The target is a HicA-related toxin-antitoxin protein from Hyphomicrobiales, and the sequence used may be one domain of it. The site is a loop, the strand residues at either end of it, and a neighbouring helix.

Target sequence: MPLPGEDAGAPVPMSSKRLEKMRTNPRNDWTIEDIVKVCRDLGMNCHRPSSGSHYTVSSGFLVGALTVPYKRPIKPVYIRQLVSLADAHVRASSGGAGE

Starting nanobody (VHH) sequence: EVQLVESGGGLVQPGGSLRLSCAASDYTSSDNDMGWYRQAPGKGREFVAAINSKGSTRYADSVKGRFTISRDNSKNTVYLQMNSLRAEDTAVYYCAAVEIYDGFKLYWGQGTQVTVSS

The two are predicted to dock like this:
């Protein structure tokens, strides 16, 4: 829910400039480091299993998790899935029911 | 479309155990995550536990060490073993499945009541 206009005293967390760039251009040369930074900014979990070539992205508020191959460039389908998960995470963390 | 049928709820004493089951039908998701939410009276639904198709699990902090999620892929069924139950675990428990296809879509069933009462 973007607020047009003035934003005095608005909290900083729960937004990610990188996520917004991913939303508008999922075909860009995105890397796993970009995903890690989005997760850090939004308070999502981003974890590499002890074996394999994938990261797991999850939310403490949601059942679903993503398995993302870390080979560069990250395919656009995974970027779109990350954006969708992040949107659900933000909604759930601000008091909404899981979606 | 995924359809979910929960069972196993009931009335139990504090410290007791229950096992919930959830059978999934019409299961065509490429991301095969299932899990449980619960909703106590007057509160929103909260995440309880999740398991992916490879058996990796996640738990809410409030249930870690007491609840165990598992699945039987041959039956498309997920289970929640609830041990050391407390009054605050009283809630309607909803099975959930996630479908991620250019979006994030969550399905859940009708719920099963768990009541922990002395």
């Amino acid at each position: 829910m973007p607020l047009p206009g003035e934003d005095a005293g608005a909290p900083v967390p729960m937004s990610s400039k990188r996520l917004e760039k991913m939303r508008t251009n999922p075909r860009n040369d995105w890397t796993i480091e970009d995903i890690v930074k989005v997760c850090r900014d939004l308070g999502m979990n981003c974890h590499r299993p002890s074996s394999g070539s994938h990261y797991t992205v999850s939310s403490g508020f949601l059942v679903g998790a993503l398995t993302v191959p870390y080979k560069r460039p990250i395919k656009p389908v995974y970027i779109r899935q990350l954006v969708s998960l992040a949107d659900a995470h933000v909604r759930a963390s601000s008091g909404g029911a899981g979606e | 479309e995924v359809q979910l049928v929960e069972s196993g709820g009931g009335l139990v004493q504090p410290g007791g155990s229950l096992r919930l089951s959830c059978a999934a039908s019409d299961y065509t998701s490429s991301d095969n995550d299932m899990g449980w939410y619960r909703q106590a009276p007057g509160k929103g639904r909260e995440f309880v536990a999740a398991i992916n198709s490879k058996g990796s699990t996640r738990y809410a902090d409030s249930v870690k060490g007491r609840f165990t999620i598992s699945r039987d892929n041959s039956k498309n069924t997920v289970y929640l073993q609830m041990n050391s139950l407390r009054a605050e675990d009283t809630a309607v428990y909803y099975c959930a499945a996630v479908e991620i296809y250019d979006g994030f879509k969550l399905y859940w069933g009708q719920g099963t009541q768990v009541t922990v009462s002395s």

All structures and binding outcomes described here are computed, not measured. Residues are numbered sequentially along each chain, without an antibody numbering scheme.

The target loop runs from S59 to A65, between S58 and L66, and the helix presents R80, Q81, S84, L85 and A88. In the starting design, binder Y37, F47, A50 and V98 surround target V63, while binder D33, Y37 and R58 hydrogen-bond to the loop backbone. In CDR3, binder I100, D102 and F104 reach the helix.

## Trial 1: M34N

M34N is predicted to be deleterious. Binder M34, in CDR1, only grazes target V63, yet with asparagine the complex cannot be modelled confidently. This position usually points into the nanobody core, so a polar side chain may unsettle CDR1. The starting design remains the running best.

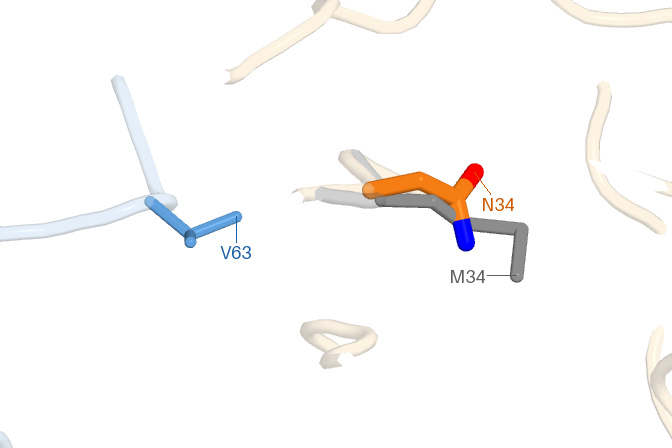
M34N near target V63, overlaid on the earlier pose, with the old side chain gray, the new one orange and target residues blue. Here and below, any dashes link polar atoms that lie close in one sampled model; the discussion ignores those that don't recur across predictions.

## Trial 2: A50M+F104Q

Together, A50M+F104Q are predicted to be strongly deleterious. Binder A50, in CDR2, rests against target V63, and binder F104 covers target L62, G64, S84, L85 and A88. No reliable pose remains. Methionine may crowd V63, and glutamine may suit the largely nonpolar patch poorly, but the effects cannot be separated.

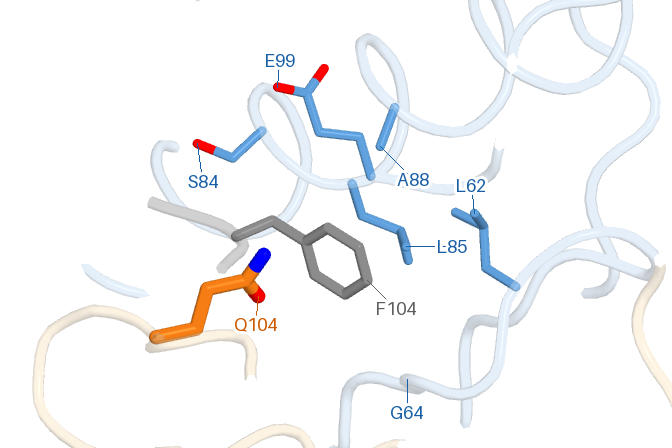
F104Q overlaid on the earlier pose, with target L62, G64, S84, L85 and A88.

## Trial 3: N52S+F104L

The pair N52S+F104L is predicted to be beneficial. Binder position 52, in CDR2, makes no lasting target contact with either residue. Binder L104 gives up target L62, G64 and A88 but stays against S84 and L85, and its backbone gains a hydrogen bond to S84. Binder D102 also settles against target R80. A better seating of CDR3 on the helix could explain the gain, although neither swap is isolated. Both enter the running best.

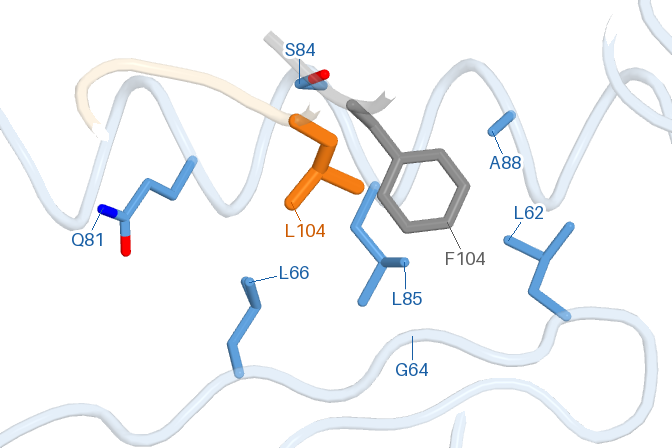
F104L with target L62, G64, S84, L85 and A88.

## Trial 4: A50N+D102S

A50N+D102S is predicted to be strongly deleterious. Serine cannot reproduce the salt bridge from binder D102 to target R80, and asparagine puts a larger, polar group beside target V63. Either could explain why the binder has no dependable placement, and both are discarded.

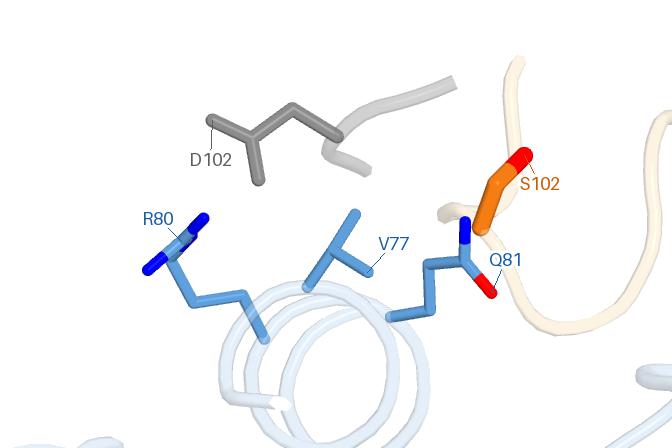
D102S overlaid on the earlier pose, with target V77, R80 and Q81.

## Trial 5: A96L

On its own, A96L is predicted to be strongly deleterious. Binder A96, at the base of CDR3, lightly touches target V63, and the leucine variant yields no trustworthy complex. Leucine matches valine in chemistry, so lack of room is the likelier problem.

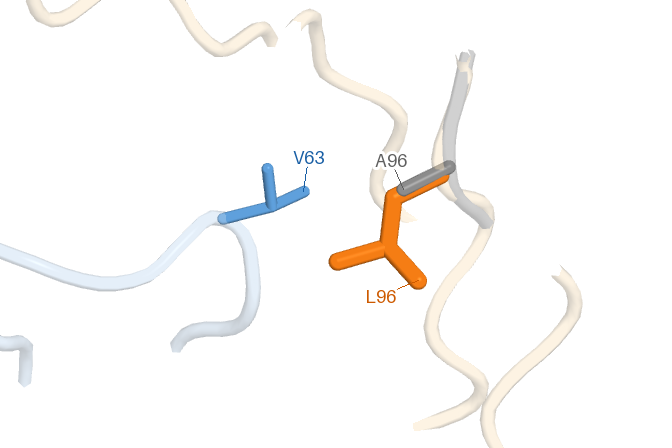
A96L overlaid on the earlier pose, with target V63.

## Trial 6: L106E

L106E is predicted to be beneficial. In the running best, binder L106 in CDR3 has no persistent target contact, and glutamate only brushes target V63. The contacts do not explain the gain, though an exposed position may simply suit a charged residue. E106 is carried forward.

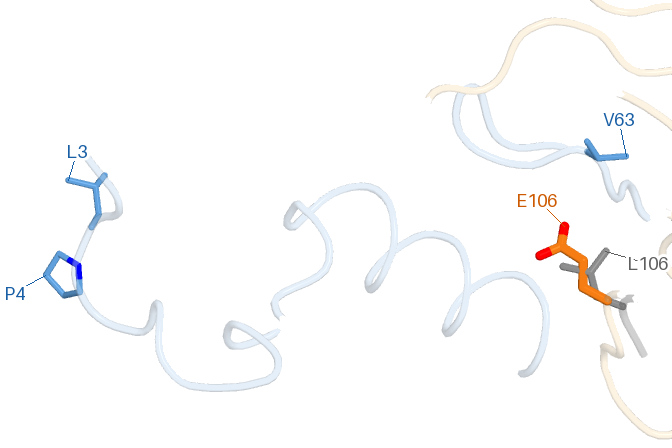
L106E with target L3, P4 and V63.

## Trial 7: R58Y

The swap R58Y is predicted to be strongly deleterious. Binder R58, in CDR2, lies against target S58 and hydrogen-bonds to the backbone of target S59, L62 and V63. With tyrosine the pose becomes uncertain. Arginine can donate to several backbone carbonyls at once, which a lone hydroxyl on a rigid ring probably cannot replace.

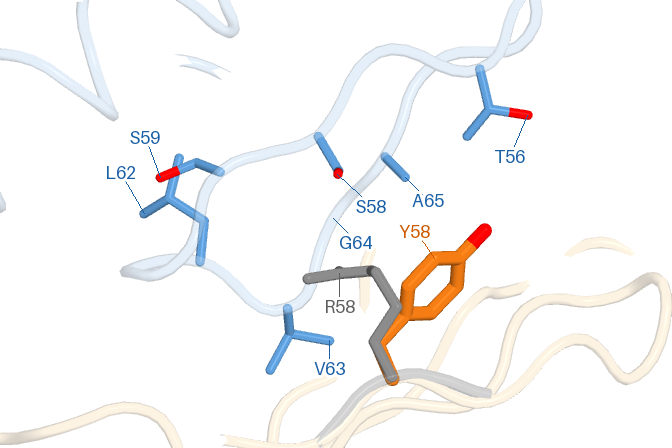
R58Y overlaid on the earlier pose, with target S58, S59, L62 and V63.

## Trial 8: G35A+A50V

In combination, G35A+A50V are predicted to be strongly deleterious. Binder G35, in CDR1, is in marginal contact with target V63, and binder A50 sits directly against it. No credible pose survives. Both swaps add bulk around the same valine, which suggests crowding without showing which is responsible.

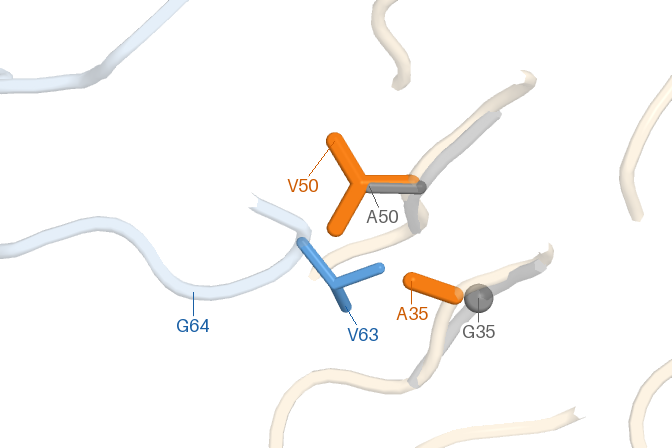
G35A+A50V overlaid on the earlier pose, with target V63 and G64.

## Trial 9: I100Q

I100Q is predicted to be deleterious. Binder I100 leans on target Q81. Glutamine trades that packing for a hydrogen bond to the backbone of target A65 and another from its own backbone to Q81. The new bonds apparently do not repay the lost nonpolar contact and the cost of stripping water from an amide, so isoleucine stays.

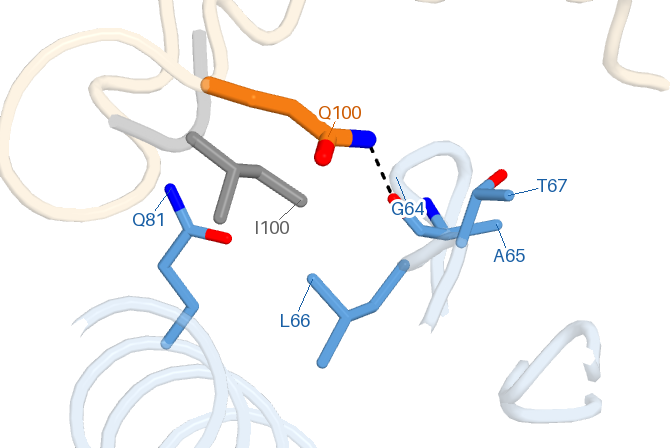
I100Q with target A65, L66 and Q81.

## Trial 10: A50I+A96S

The pair A50I+A96S is predicted to be strongly deleterious. Both binder alanines border target V63, A50 closely and A96 faintly, and the variant cannot be placed with confidence. Isoleucine adds branched bulk and serine a hydroxyl, either of which could disturb a tight nonpolar pocket.

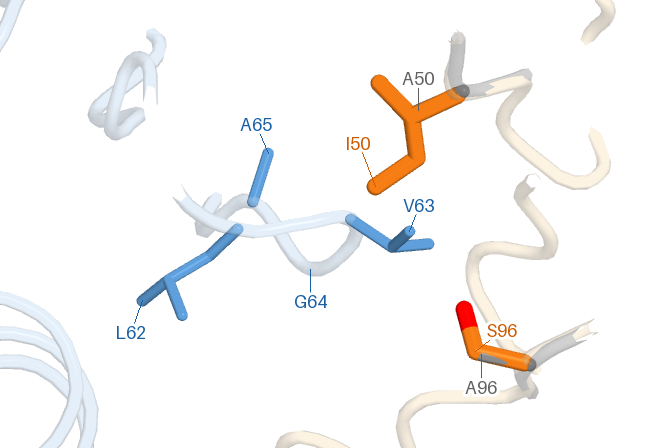
A50I+A96S overlaid on the earlier pose, with target L62, V63, G64 and A65.

## Trial 11: Y101V

Y101V is predicted to be neutral. Binder position 101, in CDR3, hydrogen-bonds to target Q81 through its backbone both before and after the swap, so the ring seems to contribute little. The running best keeps tyrosine.

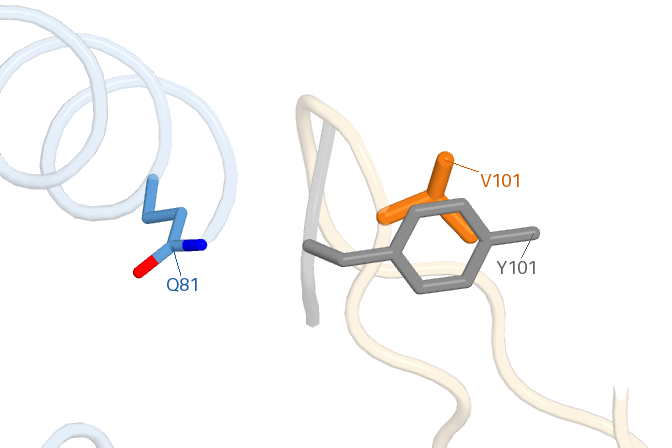
Y101V with target Q81.

## Trial 12: G35S

Made alone, G35S is predicted to be strongly deleterious. Binder G35 just reaches target V63, and serine leaves the binding mode unresolved. Glycine probably matters for the space it leaves or the backbone shape it allows. This also shows that a change at position 35 can cause a large predicted loss without one at position 50.

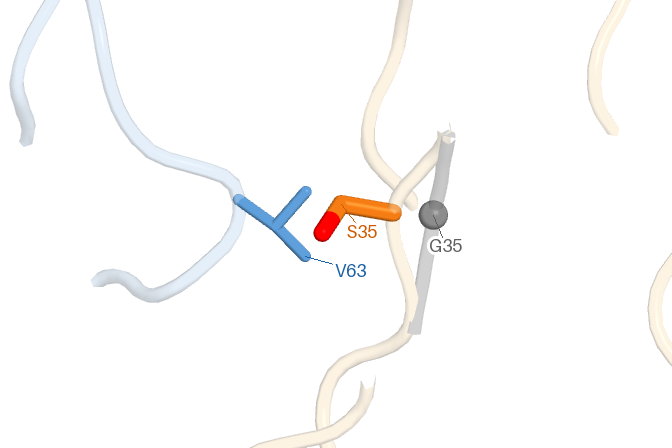
G35S overlaid on the earlier pose, with target V63.

## Trial 13: L104Y

L104Y is predicted to be beneficial. In the current running best, binder L104 packs only against target L85. Tyrosine spans target L62, G64, S84, L85 and A88, as the original phenylalanine does. It also hydrogen-bonds to the backbone of G64, while its own backbone bonds to S84. The ring appears to bridge loop and helix, with the hydroxyl as a polar anchor. Y104 joins the running best.

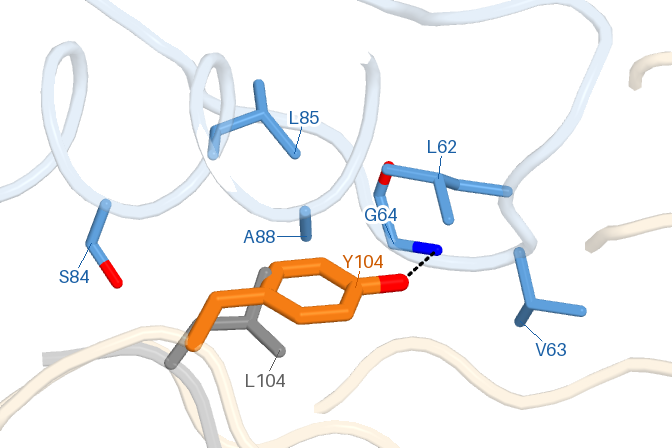
L104Y with target L62, G64, S84, L85 and A88.

## Trial 14: D33Q

D33Q is predicted to be strongly deleterious. Glutamine at this CDR1 position keeps the hydrogen bond to the backbone of target A65 and adds contact with G64, but the pose shifts. Binder Y104 and E106 gain hydrogen bonds to the backbone of target V63, and E106 presses against that residue. Meanwhile, binder Y37 loses target L62, and binder F47 loses target G60 and F61. The longer, uncharged side chain may displace the loop from these framework rings, at a cost the new bonds do not cover.

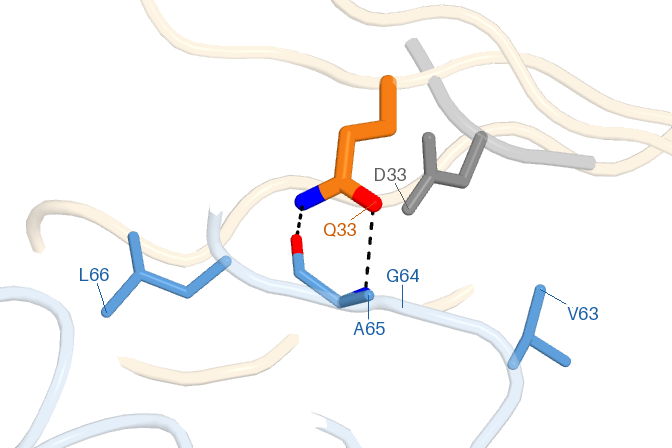
D33Q with target V63, G64, A65 and L66.

## Trial 15: Y101E

The effect of Y101E is predicted to be neutral. Binder Y101 now only skims target Q81, and glutamate bonds to it through the backbone. As with valine, the side chain appears to matter little, and the running best is unchanged.

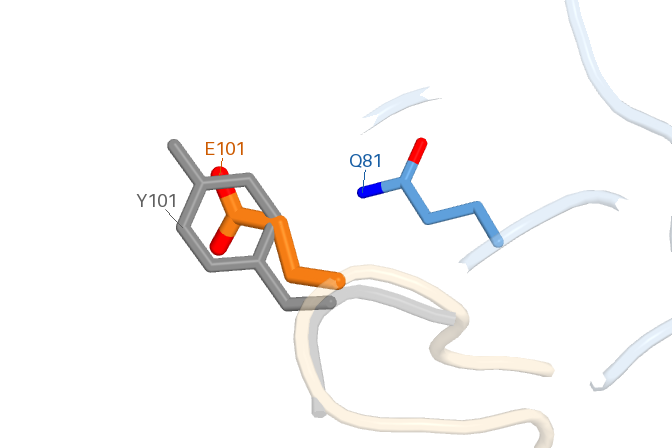
Y101E with target Q81.

## Trial 16: G35K+Y104H

Jointly, G35K+Y104H are predicted to be strongly deleterious. Lysine puts a long, charged chain where binder G35 borders target V63. Histidine offers a smaller, more polar ring where binder Y104 joins target L62 and G64 to the helix. No convincing pose results. Given G35S, lysine alone could account for this, so the effect of histidine is unknown.

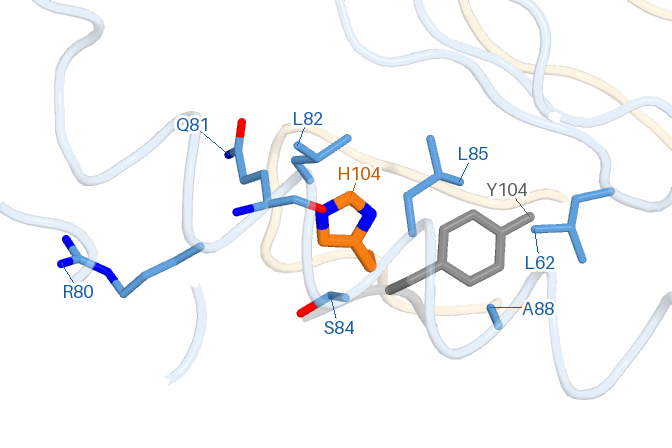
Y104H overlaid on the earlier pose, with target L62, S84, L85 and A88.

## The final design

The best design overall comes from trial 13 and differs from the start by N52S+F104Y+L106E. It is predicted to be far better than the starting design, and its interface is modelled with confidence.

Final sequence: EVQLVESGGGLVQPGGSLRLSCAASDYTSSDNDMGWYRQAPGKGREFVAAISSKGSTRYADSVKGRFTISRDNSKNTVYLQMNSLRAEDTAVYYCAAVEIYDGYKEYWGQGTQVTVSS

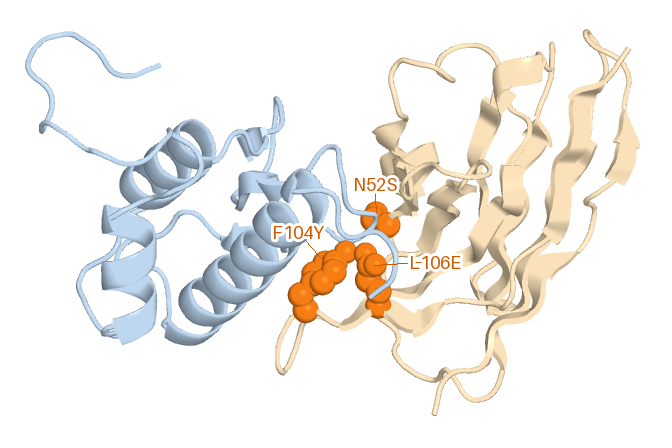
The whole final complex, with the target pale blue, the binder pale orange and side chains that differ from the start as orange spheres.

## What the predictions favor

The predictions favor a snug pocket for target V63, lined by aromatic binder Y37 and F47, nonpolar V98, and very small G35, A50 and A96. Every variant that enlarges one of the small residues fares far worse, although A50 is never changed alone. The loop backbone is best served by arginine at binder position 58 and a short aspartate at 33, along with the hydrogen bond from Y37.

Toward the helix, the predictions favor tyrosine at binder position 104, covering target L62, G64, S84, L85 and A88, and nonpolar isoleucine at 100, against target L66 and Q81. At the margins, position 101 tolerates varied side chains and 106 prefers glutamate to leucine. The separate contributions of S52 and D102 remain unsettled.

The changes to avoid are added bulk around target V63, a polar residue in place of binder M34, loss of binder R58, and hydrogen bonds gained at the expense of existing packing.